An antibody Fv against a ribonuclease P protein

The surface that the binder covers is a stretch of β-strand with its neighbouring loops and helices, where exposed phenylalanines lie among lysines. It belongs to the protein component of ribonuclease P from an unclassified member of the Parcubacteria group. All structures and outcomes here come from a structural model, and remain plausible predictions that no experiment has checked.

Target sequence: MLPKPHRLNRSKDISHVFQKGRSFFTKILGFKVVKNHLGVSRFGIITSIKVEKRATKRNKIKRRIREIIRLKLPDIKEGYDFLIIALPPIVDKNYQEISETIHQILQKLKLLNK

Starting antibody Fv: VH: QVQLQESGPGLVKPSETLSLTCTVSGGSISSENVMWGWIRQPPGKGLEWIGSIFSLEALTYNPSLKSRVTISVDTSKNQFSLKMNSMTAADTAVYYCARFEQLEDEETGRYGPFGIDYWGQGTLVTVSS VL: QSALTQPPSVSGAPGQRVAISCTGSSANIVRYDSVHWYQQLPRTAPKLLIYGNDIRASGVPDRFSGSQSGTSASLVITGLQPEDEADYFCQSWYFLDFIQVFGTGTKVTVL

Here is the predicted structure of the unmutated complex.
């Protein structure tokens, strides 16, 4: 579970990131990101029935992504709102593959502290 | 620089299969997070996307054409191909291959996903009885 | 198949400003990520002009600019020149399935 300050869950905030965020997409995940004014980064995760029809399996995908983000929080720049968009091929990927993809996207977007 | 060149027949009979190949030079078809695709333009009309392959694995087709379109890749020849079955006169068009890239603005670090930075020259395919 | 709606034609005298709209439905705003613009000279392949709503491609003059708001995007040409006479297409895509969508096209005429 992400700590409460790092949760992006209000529909207005999600819509803002979706419309204004800069983007990078791989075959399994897409990110949309916009600077916020909060001093902390917040994360929302989007799945749809196109990814997986069963809600319980969609929730497992979301939980895995949240865990990966939680472990990477110290390395992620603060002050950004993120939408993480699961894409259909993610259902066939293991934890390590998803973690590596998230890391590569963060590098491309220049959102790692290093 | 990357160049794309279409090859294949300029004339196809009704009901037959169109087969086109796009040869990529000056870059690798195996590049990560790149999309390769086919677009057509009937004479005097607009552009219609046919289908694409993303990162050599994720195939997507225009829903209106999906039942008769196949895109494939030959990495050893640095090529990707289009097959379109059951051609009719309505399929007469210039056919382009294209590279869709996640285009970076290096000054700001912003990306524009899937803009087309390289087009082939286009090849006219005529379907006539 | 969906298309993005553009005016069929616009015109202006040299030095004037023209604007080209590219409009999706309200349902499509949730599905589009960013808008790209292409210039097509007669008997040639299209050429990238603007990507990511408002970023000029390499070698594109400052008189070309793009913007996006709501369900609409716009390409503006200021200081219109004779060589700007061409067809212009917008393009976007649906983020969940990578389906690509082109605009209906706009012919720019320089008077």
């Amino acid at each position: 579970m992400l700590p409460k300050p790092h949760r992006l869950n209000r529909s207005k905030d999600i819509s803002h990131v979706f419309q204004k965020g800069r983007s990078f997409f791989t075959k399994i995940l897409g990110f949309k990101v916009v600077k916020n004014h909060l001093g902390v980064s917040r994360f929302g995760i989007i799945t749809s029935i196109k990814v997986e029809k069963r809600a319980t399996k969609r929730n497992k995908i979301k939980r895995r992504i949240r865990e990966i983000i939680r472990l990477k929080l110290p390395d992620i720049k603060e002050g950004y709102d993120f939408l993480i968009i699961a894409l259909p091929p993610i259902v066939d990927k293991n934890y390590q593959e998803i973690s590596e993809t998230i890391h590569q996207i963060l590098q491309k977007l220049k959102l790692l502290n290093k | 620089q990357v160049q794309l060149q279409e090859s294949g027949p300029g004339l196809v009979k009704p009901s037959e299969t169109l087969s086109l190949t796009c040869t990529v030079s000056g870059g690798s078809i195996s590049s990560e997070n790149v999309m390769w695709g086919w677009i057509r333009q009937p004479p005097g009309k607009g552009l219609e996307w046919i289908g694409s392959i993303f990162s050599l694995e994720a195939l997507t087709y225009n829903p209106s054409l999906k039942s008769r379109v196949t895109i494939s890749v030959d990495t050893s020849k640095n090529q990707f191909s289009l097959k379109m079955n059951s051609m009719t006169a309505a399929d007469t068009a210039v056919y382009y291959c294209a590279r869709f890239e996640q285009l970076e603005d290096e000054e700001t670090g912003r990306y524009g996903p899937f803009g087309i930075d390289y087009w082939g020259q286009g090849t006219l395919v005529t379907v006539s009885s | 198949q969906s298309a993005l709606t553009q005016p069929p034609s616009v015109s202006g005298a040299p030095g004037q400003r023209v604007a080209i709209s590219c409009t999706g439905s309200s349902a499509n705003i949730v599905r589009y990520d960013s808008v790209h613009w292409y210039q097509q000279l007669p008997r040639t392949a299209p050429k990238l002009l603007i990507y990511g709503n408002d970023i000029r491609a390499s070698g594109v003059p400052d008189r070309f600019s793009g913007s996006q708001s709501g369900t609409s995007a716009s390409l503006v040409i200021t200081g219109l020149q004779p060589e700007d006479e061409a067809d212009y297409f917008c393009q976007s895509w649906y983020f969940l399935d990578f389906i690509q969508v082109f605009g209906t096209g706009t012919k720019v005429t320089v008077l």

Numbering runs sequentially along each chain. Binder residues are marked heavy or light, and unmarked residues belong to the target. At the outset, heavy F54, Q102, P113 and F114 and light W93 and F95 surround F25, while acidic side chains pair with K27, K32, K50 and K110. Each step is compared with the reference, the best design so far.

The first step combines heavy N33G with light V30G and I99V, and the modelled interaction gets weaker. Heavy N33 rests against F24, a contact that glycine cannot keep. Light G30 only grazes F18 and Q19, and light position 99 stays clear of the target. Lost packing on F24 may be the cost, although glycines can also loosen loops.

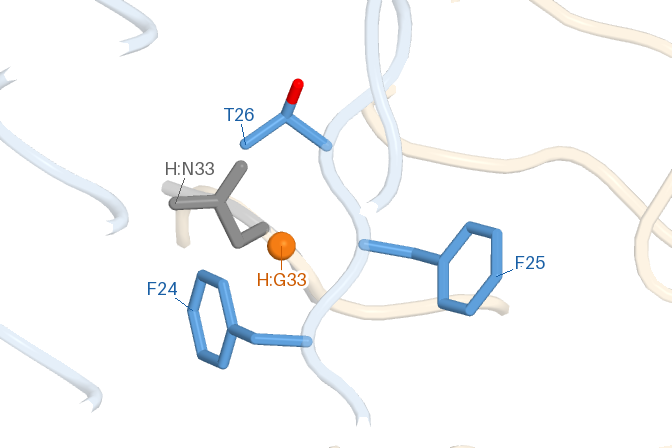
Heavy N33G beside F24, F25 and T26, with the old side chain in gray, the new one in orange and target residues in blue. Each close-up shows one of several predicted models, with close polar atoms joined by dashes; the text counts only contacts that most of the models share.

Heavy Q102M, made with light R31L and W93L, is strongly disfavored by the calculation. The variant has no reliable placement, so only the old contacts offer clues. Heavy Q102 lies against F24 and F25 and hydrogen-bonds to the F25 backbone, which methionine is ill-suited to do. Light W93 also covers F25. Either loss could outweigh any relief from moving the charge of light R31 away from K50.

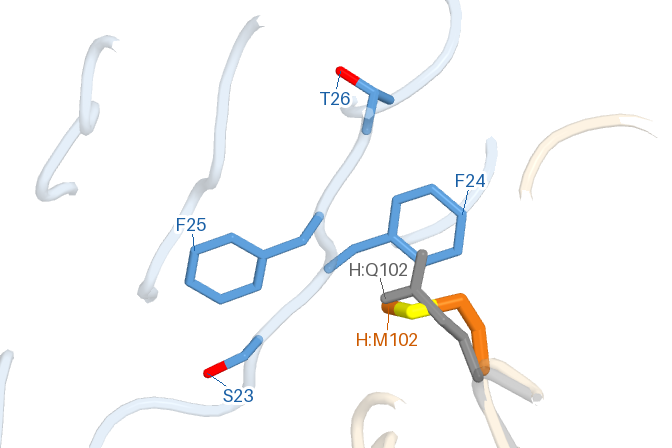
Heavy Q102M near S23 to T26, with the variant laid onto the earlier pose.

With heavy F114W and light I29P, the modelled interface deteriorates. Heavy F114 packs against F25, whereas the larger tryptophan only skims it, and the salt bridge from heavy E104 to K110 disappears. The indole may fit poorly here, or the proline, which makes no steady contact itself, may distort light CDR1.

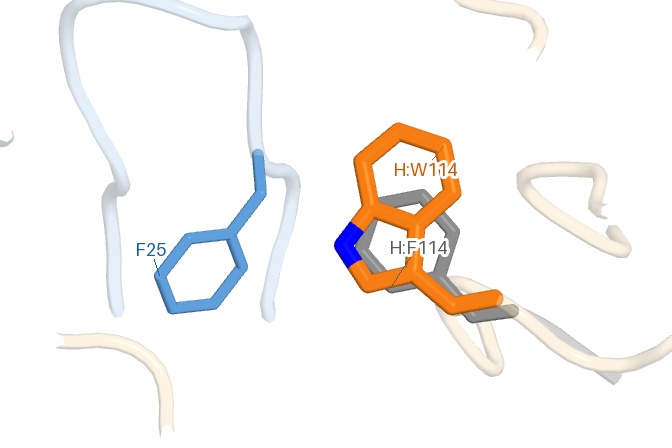
Heavy F114W next to F25.

Pairing heavy N33Y with heavy Y111A leaves the modelled interaction about unchanged. Heavy Y33 keeps the F24 contact, extends to T26 and K108, and hydrogen-bonds to Q104. Heavy A111 gives up the tyrosine's hold on F24, K108 and L109 and sits against R22 and S23 instead. A gain and a loss on the same patch plausibly cancel, and the starting design remains the reference.

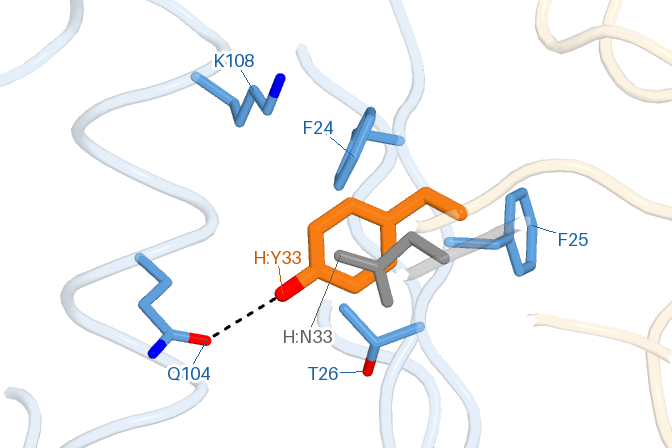
Heavy N33Y with F24, F25, T26, Q104 and K108.

The modelled interaction gets much weaker with heavy E57Y and G109D, and the binder no longer docks convincingly. The first swap removes a salt bridge to K27. The second puts a charged side chain on a heavy CDR3 glycine that just brushes R22, possibly straining the loop. Their contributions cannot be separated.

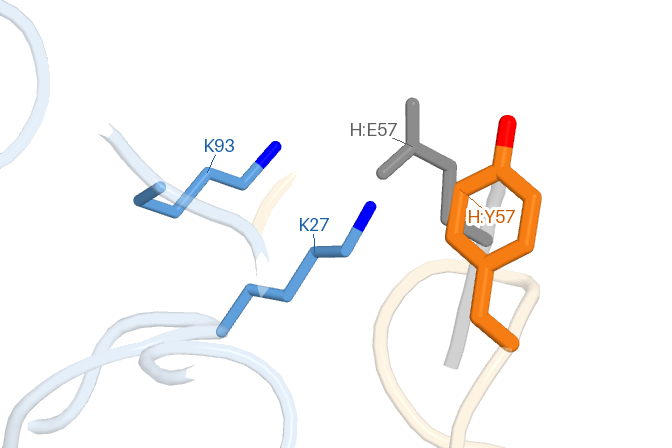
Heavy E57Y near K27 and K93.

Heavy G109Q and light F98Y together make little difference to the calculation. The glutamine leans on K110, while heavy E104 loses its salt bridge to that lysine. Light Y98 preserves the packing on L87 and adds hydrogen bonding to the backbone of T26 and K27. Both positions appear to have room, but the new contacts bring no net gain and neither swap is kept.

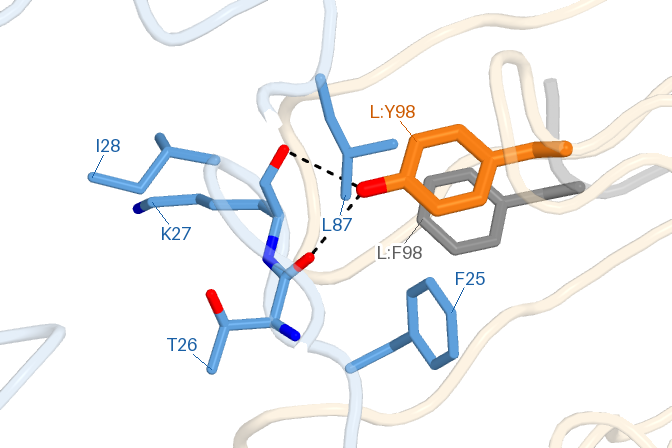
Light F98Y with F25 to I28 and L87.

After heavy F54S and light Y32F, the modelled interface deteriorates sharply and the binding mode becomes uncertain. Heavy F54 lies across F25, T26 and K27, a span that serine is too small to cover. Since light Y32 has no stable contact in the reference, the missing heavy-chain ring is the likelier cause.

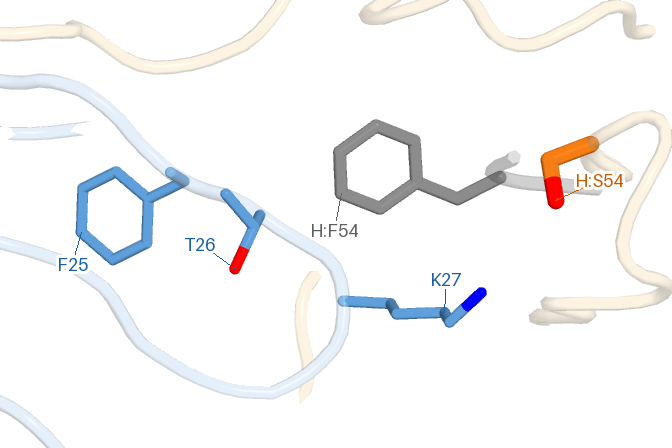
Heavy F54S by F25, T26 and K27, with the variant laid onto the earlier pose.

Heavy F54L with light L96N is also heavily disfavored by the calculation, again without a dependable pose. Leucine keeps heavy position 54 hydrophobic but lacks the flat ring. Light L96 sits loosely beside S48, K50, I85, L87 and P88, a partly nonpolar recess that may suit an amide poorly.

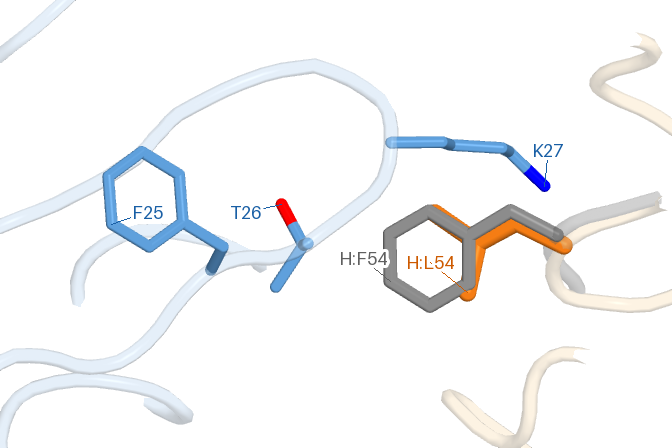
Heavy F54L by F25, T26 and K27, shown on the earlier design's pose.

When heavy F54Y accompanies heavy F114D, the modelled interaction gets far weaker. No trustworthy complex emerges. Tyrosine retains the ring that covers F25 to K27, whereas aspartate replaces an aromatic partner of F25 with a charge that would be costly to bury. This makes heavy F114D the stronger suspect, without clearing the added hydroxyl.

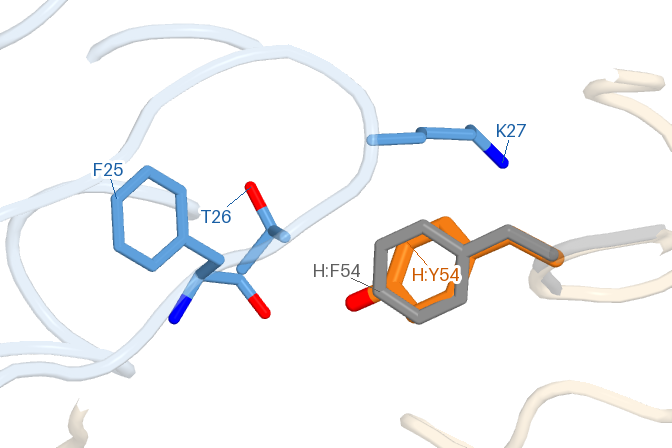
Heavy F54Y by F25, T26 and K27, superposed on the earlier pose.

Heavy F54L returns alongside light R31Y, and the modelled interface holds roughly level. The leucine contacts K27 but no longer F25 or T26. Light Y31 grazes F18 and removes the positive charge near K50, which may compensate. The reference stays, but leucine is evidently tolerable at heavy position 54 in this company, which casts suspicion on light L96N in the earlier pairing.

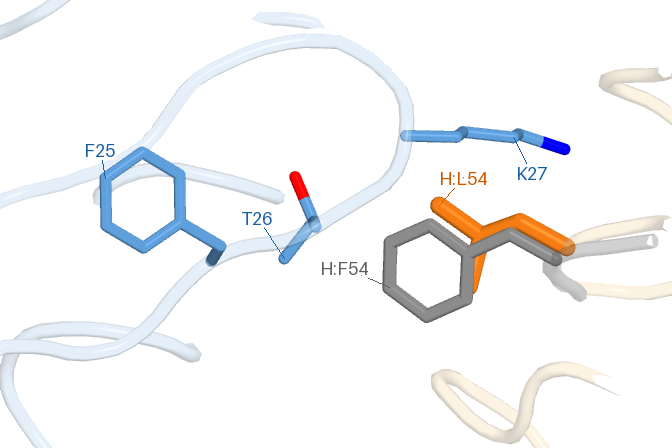
Heavy F54L beside F25, T26 and K27.

With heavy A58Y and light D54T, the modelled interaction gets stronger. The alanine scarcely reaches K27, but the tyrosine lies against P88 and P89, and proline rings make good partners for an aromatic face. Light F98 also gains contact with F25, although light D33 loses its hydrogen bond to S23. Light position 54 has no steady contact before or after, so the tyrosine is the probable source of the gain. Both swaps enter the reference.

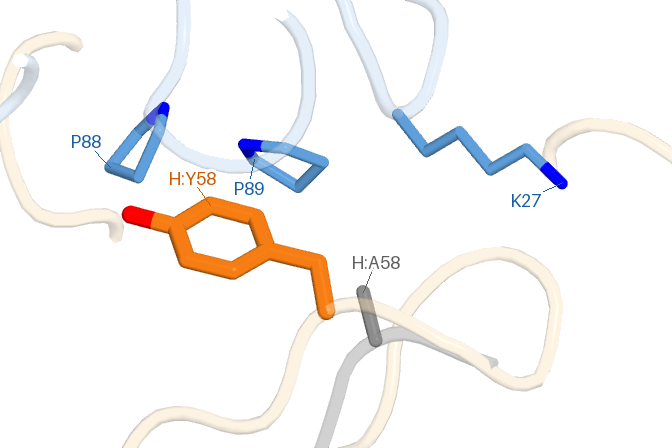
Heavy A58Y with K27, P88 and P89.

On this background, heavy F54L plus light L96R is disfavored by the calculation. Heavy L54 again keeps only K27, while heavy N33 slips off F24 and light F98 off F25. Light R96 packs on S48 as the leucine does, but brings a positive charge to an already basic surface. Thinner aromatic packing and repulsion could both contribute.

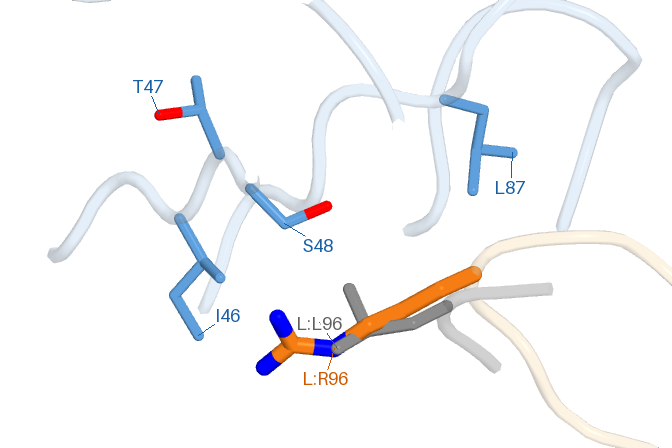
Light L96R near I46, T47, S48 and L87.

The modelled interface deteriorates when heavy E57I joins light R31S and Y32M. In the reference, heavy E57 forms salt bridges with K27 and K93, and isoleucine exchanges these for contact with P89. Light S31 trades packing on Q19 for a hydrogen bond to K32. Light M32 loses the tyrosine's F18 contact and backbone hydrogen bond to K32. Both steps that remove heavy E57 fare badly, suggesting that its charge matters, though neither isolates it.

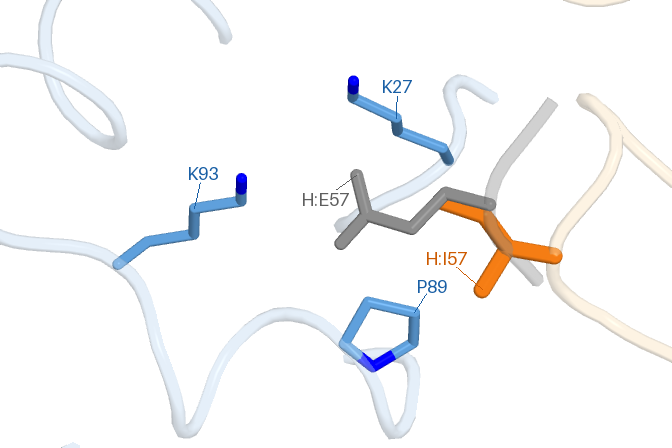
Heavy E57I with K27, P89 and K93.

Light V30E and Y32G are favored by the calculation and are carried forward. The new residues make only faint contact, light E30 with Q19 and light G32 with F18, so direct packing does not explain the result. Their neighbours do change: the backbone of light R31 now hydrogen-bonds to K32, and light D33 regains its bond to S23. Glycine may let the loop settle, while glutamate complements the target's overall positive charge.

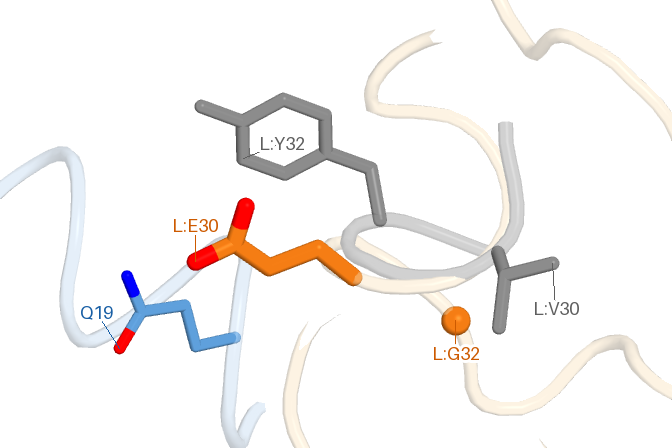
Light Y32G and V30E near Q19, with the old binder laid onto the new pose.

Heavy Y111K combined with light L96N makes the modelled interaction much weaker. The tyrosine's packing against F24, K108 and L109 dwindles to a slight touch on S23 and L109, and lysine adds a like charge to this basic region. Light N96 loses firm contact with S48, and heavy E57 loses its salt bridge to K93. Both swaps are suspect, as light L96N has now appeared in two sharp declines.

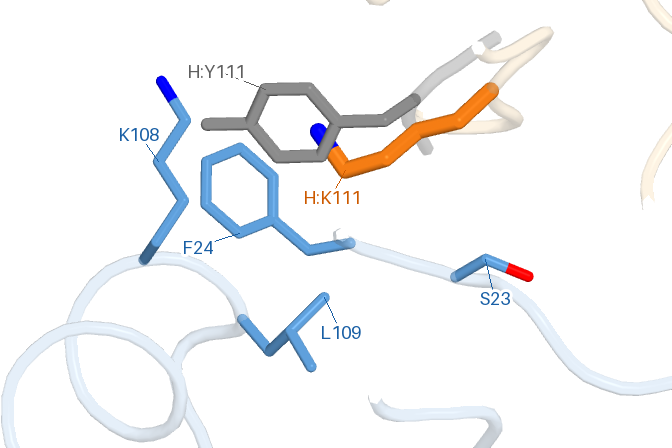
Heavy Y111K with S23, F24, K108 and L109.

The modelled interface improves with heavy N33Y and light F95I, which become part of the reference. Heavy Y33 again adds K108 packing and a hydrogen bond to Q104, this time with heavy Y111 still present. Light I95 retains the contacts with F18, F25 and I85 and also reaches K32. The result fits the idea that heavy Y111A masked a benefit earlier, although the isoleucine may share the credit.

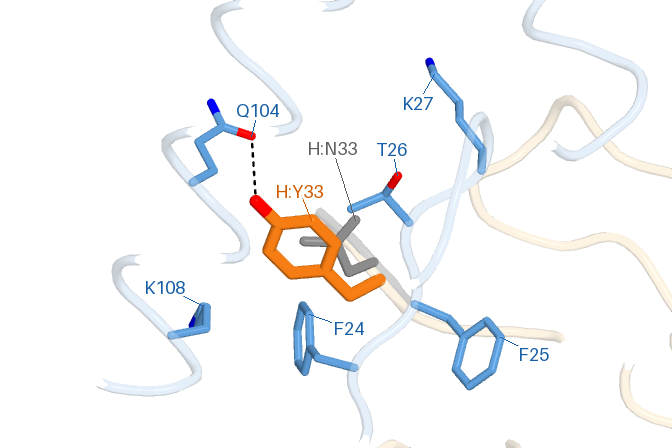
Heavy N33Y with F24 to K27, Q104 and K108.

Heavy L59I with light I29V and I95E makes the modelled interaction stronger, and all three are kept. Only light position 95 is in steady contact with the target. Its glutamate preserves the packing on F18, F25, K32 and I85 and adds a salt bridge to K32, which probably offsets the cost of placing a charge among nonpolar groups. Nearby, light G32 gains a backbone hydrogen bond with Q19, though light R31 now lies close to the like charge of K32.

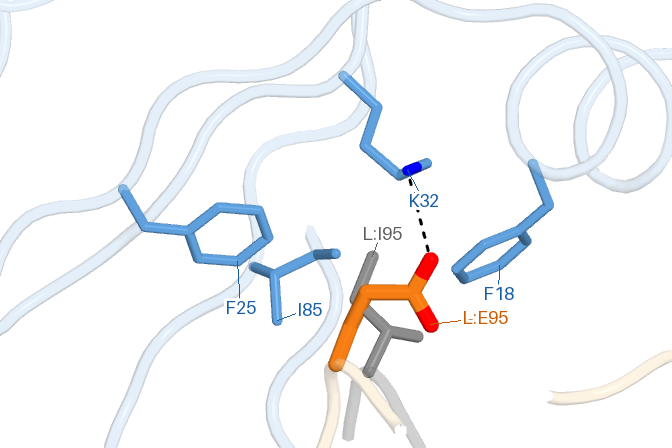
Light I95E with F18, F25, K32 and I85.

This design is the best overall, and the calculation favors it over the start by a wide margin, with a confidently predicted interface. It carries heavy N33Y, A58Y and L59I and light I29V, V30E, Y32G, D54T and F95E.

Final design: VH: QVQLQESGPGLVKPSETLSLTCTVSGGSISSEYVMWGWIRQPPGKGLEWIGSIFSLEYITYNPSLKSRVTISVDTSKNQFSLKMNSMTAADTAVYYCARFEQLEDEETGRYGPFGIDYWGQGTLVTVSS VL: QSALTQPPSVSGAPGQRVAISCTGSSANVERGDSVHWYQQLPRTAPKLLIYGNTIRASGVPDRFSGSQSGTSASLVITGLQPEDEADYFCQSWYELDFIQVFGTGTKVTVL

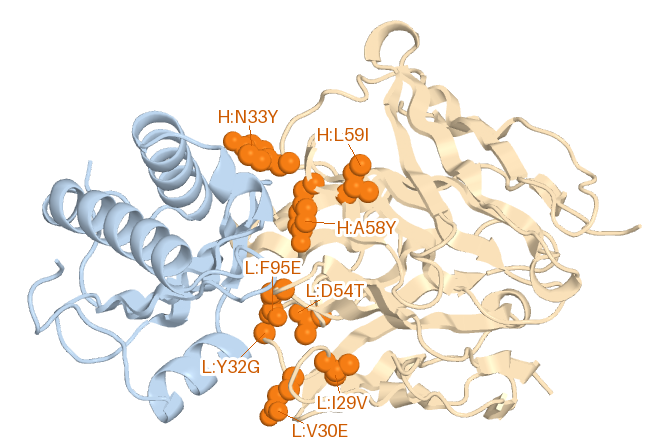
The final complex, with the target pale blue, the binder pale orange and side chains that differ from the start as orange spheres.

The predictions favor a binder that encloses F24 and F25 with aromatic side chains and meets the surrounding lysines with acids. Around F25, that means heavy F54 and F114 and light W93, with heavy Q102 bonding to the strand backbone. Tyrosines at heavy positions 33 and 111 suit F24 and K108, and one at heavy position 58 covers L87 to P89. Carboxylates suit heavy position 57 for K27 and K93, light positions 33 and 95 for K32, and light position 97 for K50. Glycine at light position 32, together with glutamate at light position 30, appears to help that loop fit.

With the caution that every swap is tested in company, the predictions argue against shrinking or charging heavy F114 or light W93 beside F25, against serine at heavy position 54, and against removing heavy E57 or Q102. They also discourage tryptophan at heavy position 114, lysine at heavy position 111, and asparagine or arginine in place of light L96.